# A nanobody against glutaredoxin-2, mutant by mutant

The target was mitochondrial glutaredoxin-2 from Hexacorallia.

Target sequence: MAAARAALSFVEKAIKSHNVVVFSKTTCPFCIMAKQTLSEAGIQKMQVYEIETREDGADIQEALKSLTGRSTVPNVFIKGTSIGGGSETAELYQSGRLTEMLQEQGIIK

Starting nanobody, numbered sequentially along the chain: EVQLLESGGGEVQPGGSLRLSCAASGFTIRDYVMSWYRQAPGKQREWVSVISYKGITAYAESVKGRFTISRDNAKNTLYLQMSSLRAEDTAVYYCVRGSDKDYDDFEPAGSYWGQGTLVTVKP

Here is the predicted structure of the unmutated complex.
């Protein structure tokens, strides 16, 4: 219970504190795709948490499930709102919608 | 029964091309994220390319611009078109089906791997 509460608090603080947050694993193909897509969309700064390198990684995945309905990585947050995983991020980019969202949010010009 | 059968590997000169095929059975390839991995002698398996169930593709930086992943849903077959091949592309190439529509772990329970097809690029 304490570890689960601490992980949830960590995730909530992280997504509030940064414009773009990616919960990731370093060798995950969709995580790599998500980070590449965000960079191609013009994001200069993203806060990346590689959760398999962390002792609390499993607790973070449970917190993500509590917040978003999925425990999987990648999980991409823009201004505190999850936009989904790697496939959803790429779809938004290919449609032009990701660029629009980032411009509307003031994250890119 | 889920089966993935890779073919199309072989020996090729540097700069050459090969097309790998992965015939899938026991499931509909369109419903799943599909990927290619490779393993060079003495190395760990590494991701090469992925195609999402909606057709979105991505590539490892080392192969971007040289390899193209595609699928033919009518034939239930995944492809990897490889061009401008280099010695470092020598590896066993594996077709991989994710466990669900958004495959997001490199070795999850429920992922299915083919037996692999060997690509050798001569020095």
């Amino acid at each position: 219970m304490a570890a689960a509460r601490a992980a949830l608090s960590f995730v909530e603080k992280a997504i509030k504190s940064h414009n773009v947050v990616v919960f990731s694993k370093t060798t995950c193909p969709f995580c790599i795709m998500a980070k590449q897509t965000l960079s191609e969309a013009g994001i200069q700064k993203m806060q990346v948490y590689e959760i398999e390198t962390r002792e609390d990684g499993a607790d973070i995945q449970e917190a993500l499930k509590s917040l978003t309905g999925r425990s999987t990585v990648p999980n991409v947050f823009i201004k505190g709102t999850s936009i989904g995983g790697g496939s959803e991020t790429a779809e938004l980019y290919q449609s032009g919608r990701l660029t629009e969202m980032l411009q509307e949010q003031g994250i890119i010009k | 029964e889920v089966q993935l059968l890779e073919s199309g590997g072989g020996e090729v000169q540097p700069g050459g091309s090969l097309r790998l095929s992965c015939a899938a059975s026991g499931f509909t390839i369109r419903d799943y994220v599909m990927s290619w991995y490779r393993q060079a002698p003495g190395k760990q398996r590494e991701w090469v390319s992925v195609i999402s169930y909606k057709g979105i593709t991505a590539y490892a930086e080392s192969v971007k611009g040289r390899f193209t992943i595609s699928r033919d849903n009518a034939k239930n077959t995944l492809y990897l078109q490889m061009s401008s091949l280099r010695a470092e592309d020598t590896a066993v190439y594996y077709c991989v089906r994710g466990s669900d529509k958004d495959y997001d772990d490199f070795e999850p329970a429920g992922s299915y791997w083919g037996q692999g097809t060997l690509v050798t690029v001569k020095p």

All structures and binding effects here came from computation, and only experiments could confirm them.

## K54R + D102Y

The first mutant changed K54 in CDR2 and D102 in CDR3. Neither had assignable contacts, because the starting nanobody could not be placed reliably on the target. Predicted binding stayed about the same, and the start remained the running best. R54 formed a salt bridge with target E91, while Y102 found no lasting partner.

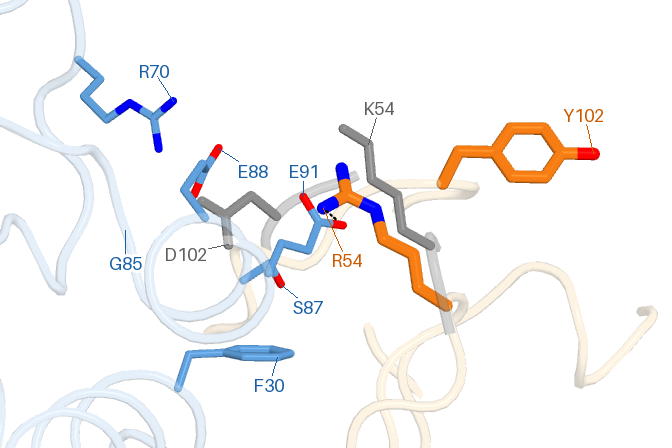
K54R + D102Y with target residues including R70, E88 and E91, with old side chains in gray, new ones in orange and the target's in blue. Dashes in these pictures mark polar contacts in a single prediction; a bond that most other predictions lack is treated as absent in the text.

## D104F + D105Q

Neighbouring CDR3 aspartates, also without defined contacts, gave way to an aromatic ring and a neutral amide. This was predicted to diminish binding. The mutant had no dependable placement either, so contacts could not explain the loss.

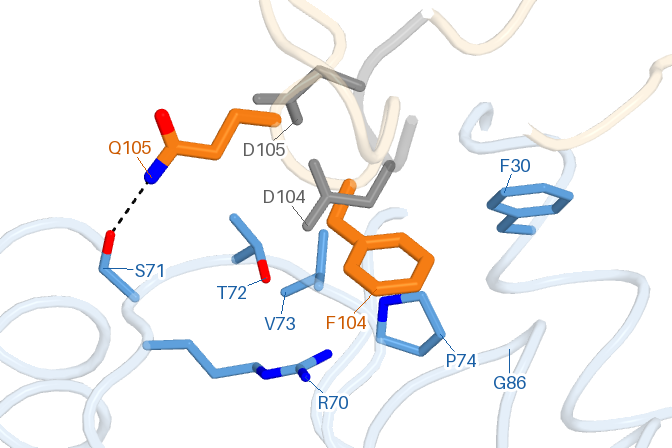
D104F + D105Q with target residues including F30, T72 and V73.

## K54R + A58G + D104E

Arginine returned at 54, while A58 in CDR2 lost its methyl group and D104 gained a methylene. None of the old residues had a known partner. The combination was predicted to boost binding and became the running best.

R54 now formed salt bridges with target E88 and E91, and G58 grazed target M33. E104 lay against target F30 and S87, hydrogen bonding to S87 and to the backbone of G86 and S87. Backbone amides at the start of a helix often welcome a carboxylate, which may have outweighed repulsion from nearby target E88. No single replacement could be credited.

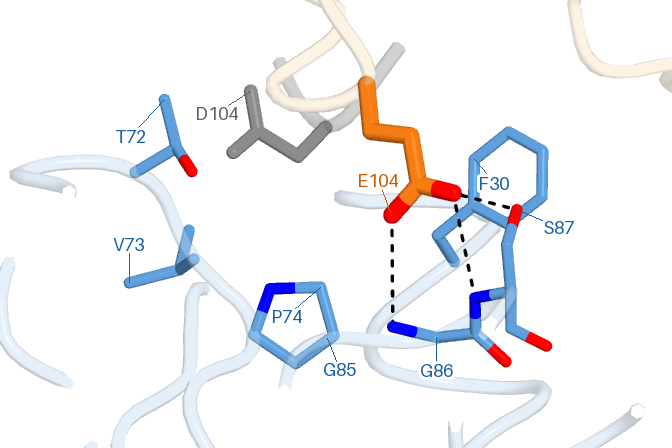
D104E with target residues including F30, G86 and S87.

## G58Y + E107Y

Tyrosines replaced G58, which brushed target M33, and CDR3 residue E107, which formed a salt bridge with target K25. Predicted binding fell steeply, and the nanobody no longer had a well-defined position. Crowding at 58, the lost charge pair, or both could have been responsible.

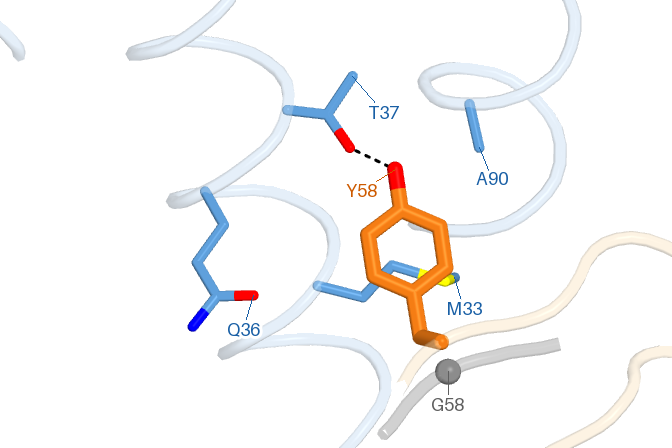
G58Y with target M33, Q36, T37 and A90.

## S52Y + R54K + E104F

In the running best, S52 of CDR2 rested on target F30, R54 paired with target E88 and E91, and E104 held the target backbone at G86 and S87. Replacing all three was predicted to diminish binding greatly, and no reliable arrangement emerged. Phenylalanine cannot make the glutamate's hydrogen bonds, and the new rings may have crowded F30.

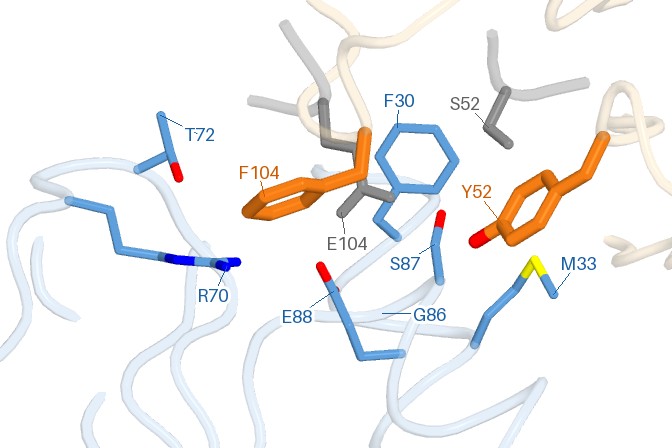
S52Y + E104F with target residues including F30, G86 and S87.

## S99Q + Y103T

Within CDR3, S99 had no persistent contact and Y103 leaned on target T72. Their replacement was predicted to boost binding, and both changes were carried forward. Q99 still had no regular partner, and T103 only skimmed T72, so the contacts offered no clear reason for the gain.

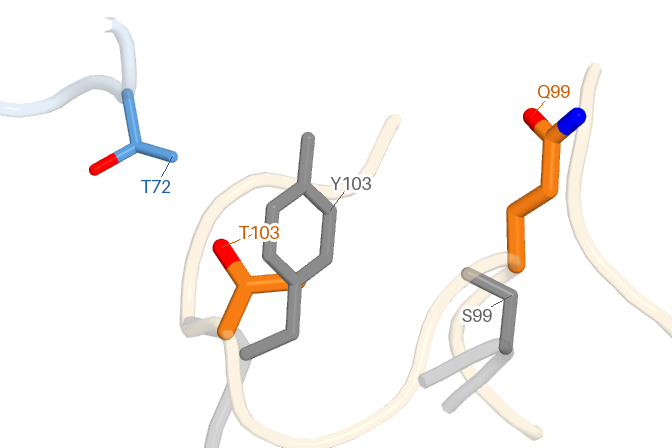
S99Q + Y103T with target T72.

## S52D + T57S

This mutant put a charge on S52, which sat against target F30, and trimmed T57, which lightly touched target M33. A large drop in predicted binding followed.

D52 kept the F30 contact and hydrogen bonded to target S87, and S57 still brushed M33. Elsewhere, R54 lost its bridge to target E88 and E107 its packing against target K25, although binder E61 also escaped the like charge of target E40. The added carboxylate may have shifted the nanobody at the expense of better interactions.

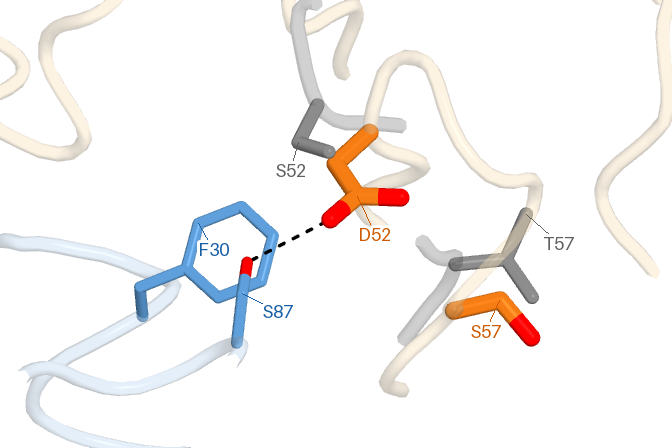
S52D + T57S with target F30 and S87.

## I51M + T103W

I51 in CDR2 and T103 made only glancing contacts, with target F30 and T72 respectively. Methionine and tryptophan in their places were predicted to diminish binding. M51 remained marginal, W103 packed against T72, and binder E61 moved clear of target E40. None of that explained the loss, though tyrosine and tryptophan at 103 had now both appeared in less favored designs than threonine, hinting that more contact with T72 was of little use here.

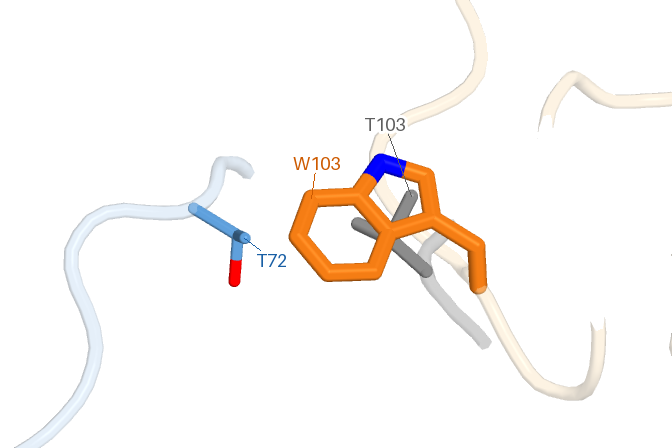
T103W with target T72.

## R54E + Y59F

Here the charge was reversed on R54, the partner of target E88 and E91, and the hydroxyl was removed from Y59, which just reached target Q36. The pair was predicted to diminish binding severely. No trustworthy placement remained, most plausibly because E54 would have faced the target's glutamates, although Y59F could have contributed.

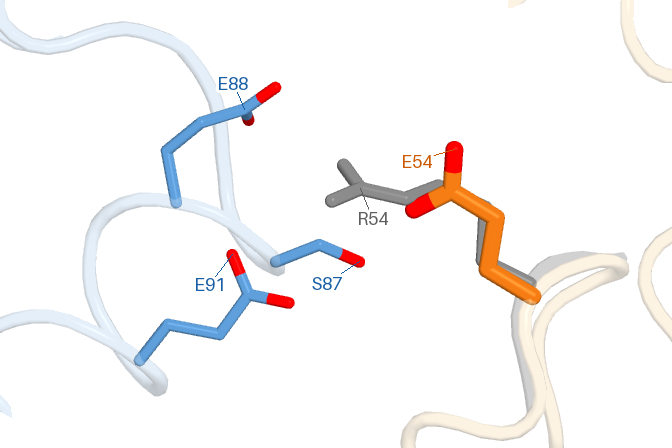
R54E, laid onto the earlier design's pose, with target S87, E88 and E91.

## Y53S + I56V

Two CDR2 side chains became smaller: Y53, which had no stable contact, and I56, which lay against target S87 and E91. Predicted binding improved, making this the running best. V56 kept the same partners and S53 stayed unengaged. Less bulk may have let the loop settle, but the contacts did not reveal a cause.

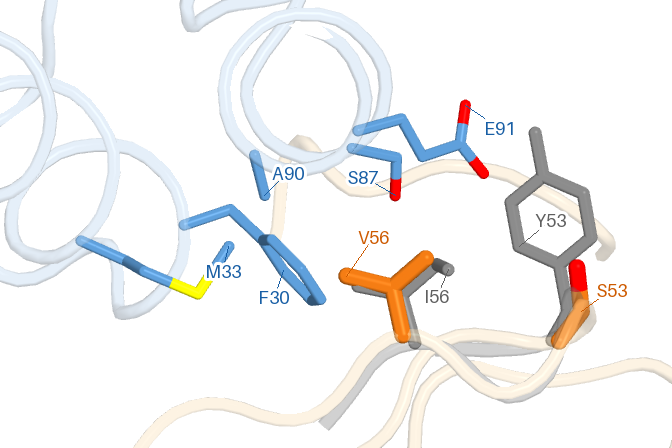
Y53S + I56V with target residues including S87, A90 and E91.

## R30S + V33A

In CDR1, serine replaced R30, which had no consistent target partner, and alanine replaced V33, which touched target F30. These replacements were predicted to boost binding and were kept. S30 made no lasting contact, and A33 still packed against the target's F30. Alanine perhaps left that ring more room, though its effect could not be separated from removing the arginine.

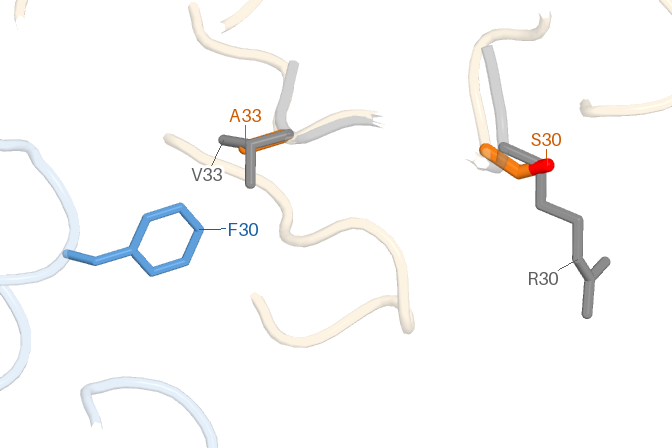
R30S + V33A with target F30.

## R54F + E107Q

R54 bridged to target E88 and E91, while E107 now lay along target K25 and hydrogen bonded to target T27, close to the like charge of target E52. Neutralizing both was predicted to diminish binding. Q107 preserved the K25 and T27 contacts without the repulsion, whereas F54 engaged nothing steadily. The missing arginine salt bridges were therefore the likelier cause.

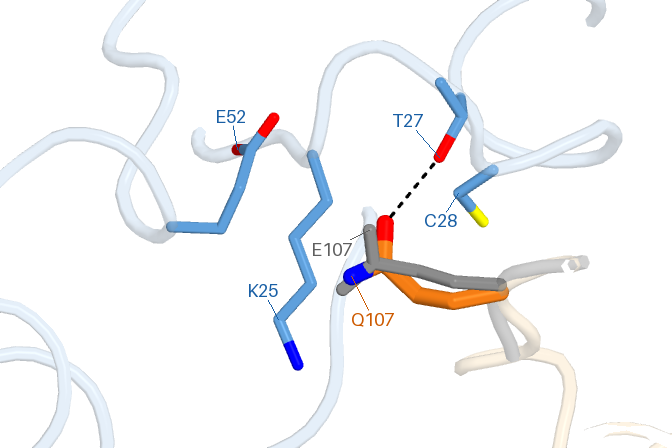
E107Q with target K25, T27, C28 and E52.

## G58D + E107P

Aspartate replaced G58, at the edge of target M33, and proline replaced E107, beside target K25 and T27. Modelled binding was far weaker. D58 and V56 both packed against M33, but P107 had no steady hold on the target. Proline probably cost CDR3 a useful attachment, and a carboxylate against methionine may have been poor compensation.

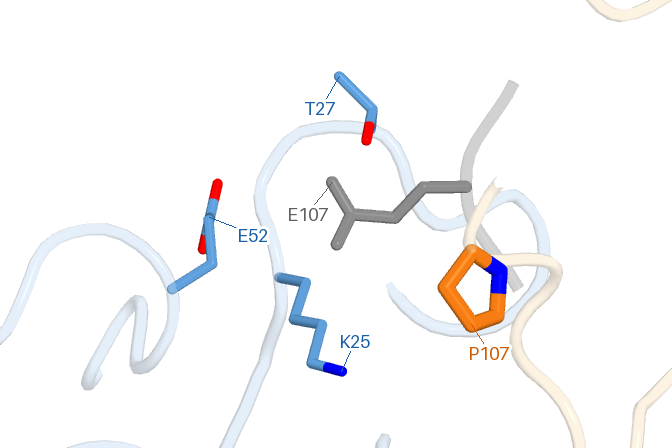
E107P with target K25, T27 and E52.

## A33L + F106I

Both altered positions touched target F30, A33 from CDR1 and F106 from CDR3, and F106 also covered target P29. The mutant was predicted to diminish binding sharply.

L33 still met F30, but I106 retained only P29. D105 also lost its hydrogen bonds to target Q61 and the V73 backbone, and P108 came off target T27. Losing the aromatic contact, adding bulk at 33, or both seemed to have unseated CDR3.

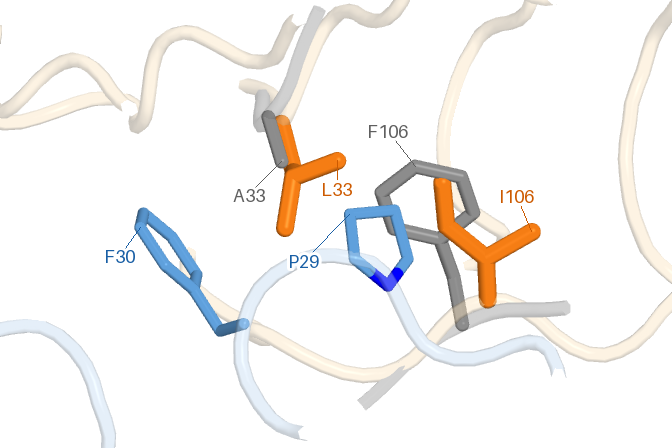
A33L + F106I with target P29 and F30.

## T57A + E104D

T57, in slight contact with target M33, became alanine, and E104, against target F30, G86 and S87, reverted to aspartate. Binding was predicted to weaken.

A57 still grazed M33, and the backbone of Y59 gained a hydrogen bond to target Q36. D104 kept the F30 contact and the hydrogen bonds to S87 but no longer bonded to G86. Its neighbour D105 lost its salt bridge to target K25 and its hydrogen bonds to target Q61 and V73. The shorter acid may have reached S87 only by pulling the loop out of position.

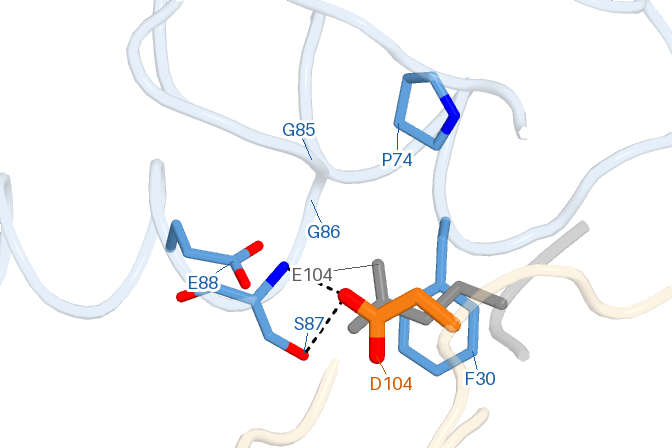
E104D with target residues including F30, G86, S87 and E88.

## D105S + E107V

D105 formed a salt bridge with target K25, packed against target T72 and V73, and hydrogen bonded to target Q61 and the V73 backbone. E107 contacted target K25 and T27. Exchanging these acids for serine and valine was predicted to diminish binding greatly.

S105 merely brushed T72, V107 had no lasting contact, and P108 lost target T27. V56 gained packing against target M33, but that apparently could not make up for the dismantled polar network.

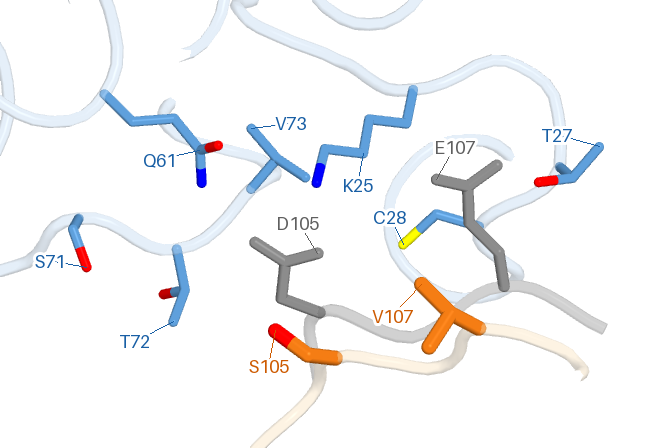
D105S + E107V with target residues including K25, T27, Q61 and V73.

## The final design and what the target wants

The best design overall carried R30S + V33A + Y53S + K54R + I56V + A58G + S99Q + Y103T + D104E. It was predicted to bind far better than the start, with a confidently modelled interface.

Final sequence: EVQLLESGGGEVQPGGSLRLSCAASGFTISDYAMSWYRQAPGKQREWVSVISSRGVTGYAESVKGRFTISRDNAKNTLYLQMSSLRAEDTAVYYCVRGQDKDTEDFEPAGSYWGQGTLVTVKP

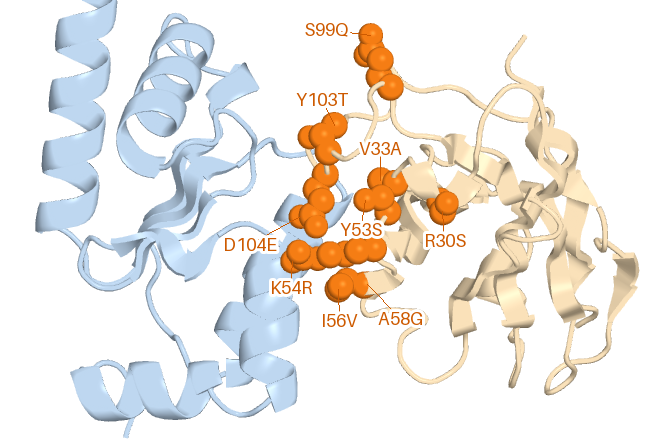
The final complex, with the target in pale blue, the nanobody in pale orange and side chains that differ from the start as orange spheres.

The predictions favored a close fit around target P29 and F30, with aromatic F106 and aliphatic V50 against both, and small residues at binder 33 and 52 beside F30. Framework W47 covered target P29 and I32, and framework K64 paired with target E40, though neither these nor V50 was varied.

Around that patch, they favored precisely placed polar groups: glutamate at 104 to reach the target backbone at G86 and S87, aspartate at 105 for target K25, Q61 and V73, and arginine at 54 for target E88 and E91, with V56 packed alongside. Position 107 appeared to suit a long polar side chain reaching target K25 and T27, with P108 also against T27.

The less favored mutants put an acid or a ring at 54, bulk or charge at 52 or 58, a large aromatic at 103, or tyrosine, proline or valine at 107, or else disturbed residues 104 to 106. Because the replacements always came in groups, these preferences for individual positions remain inferences.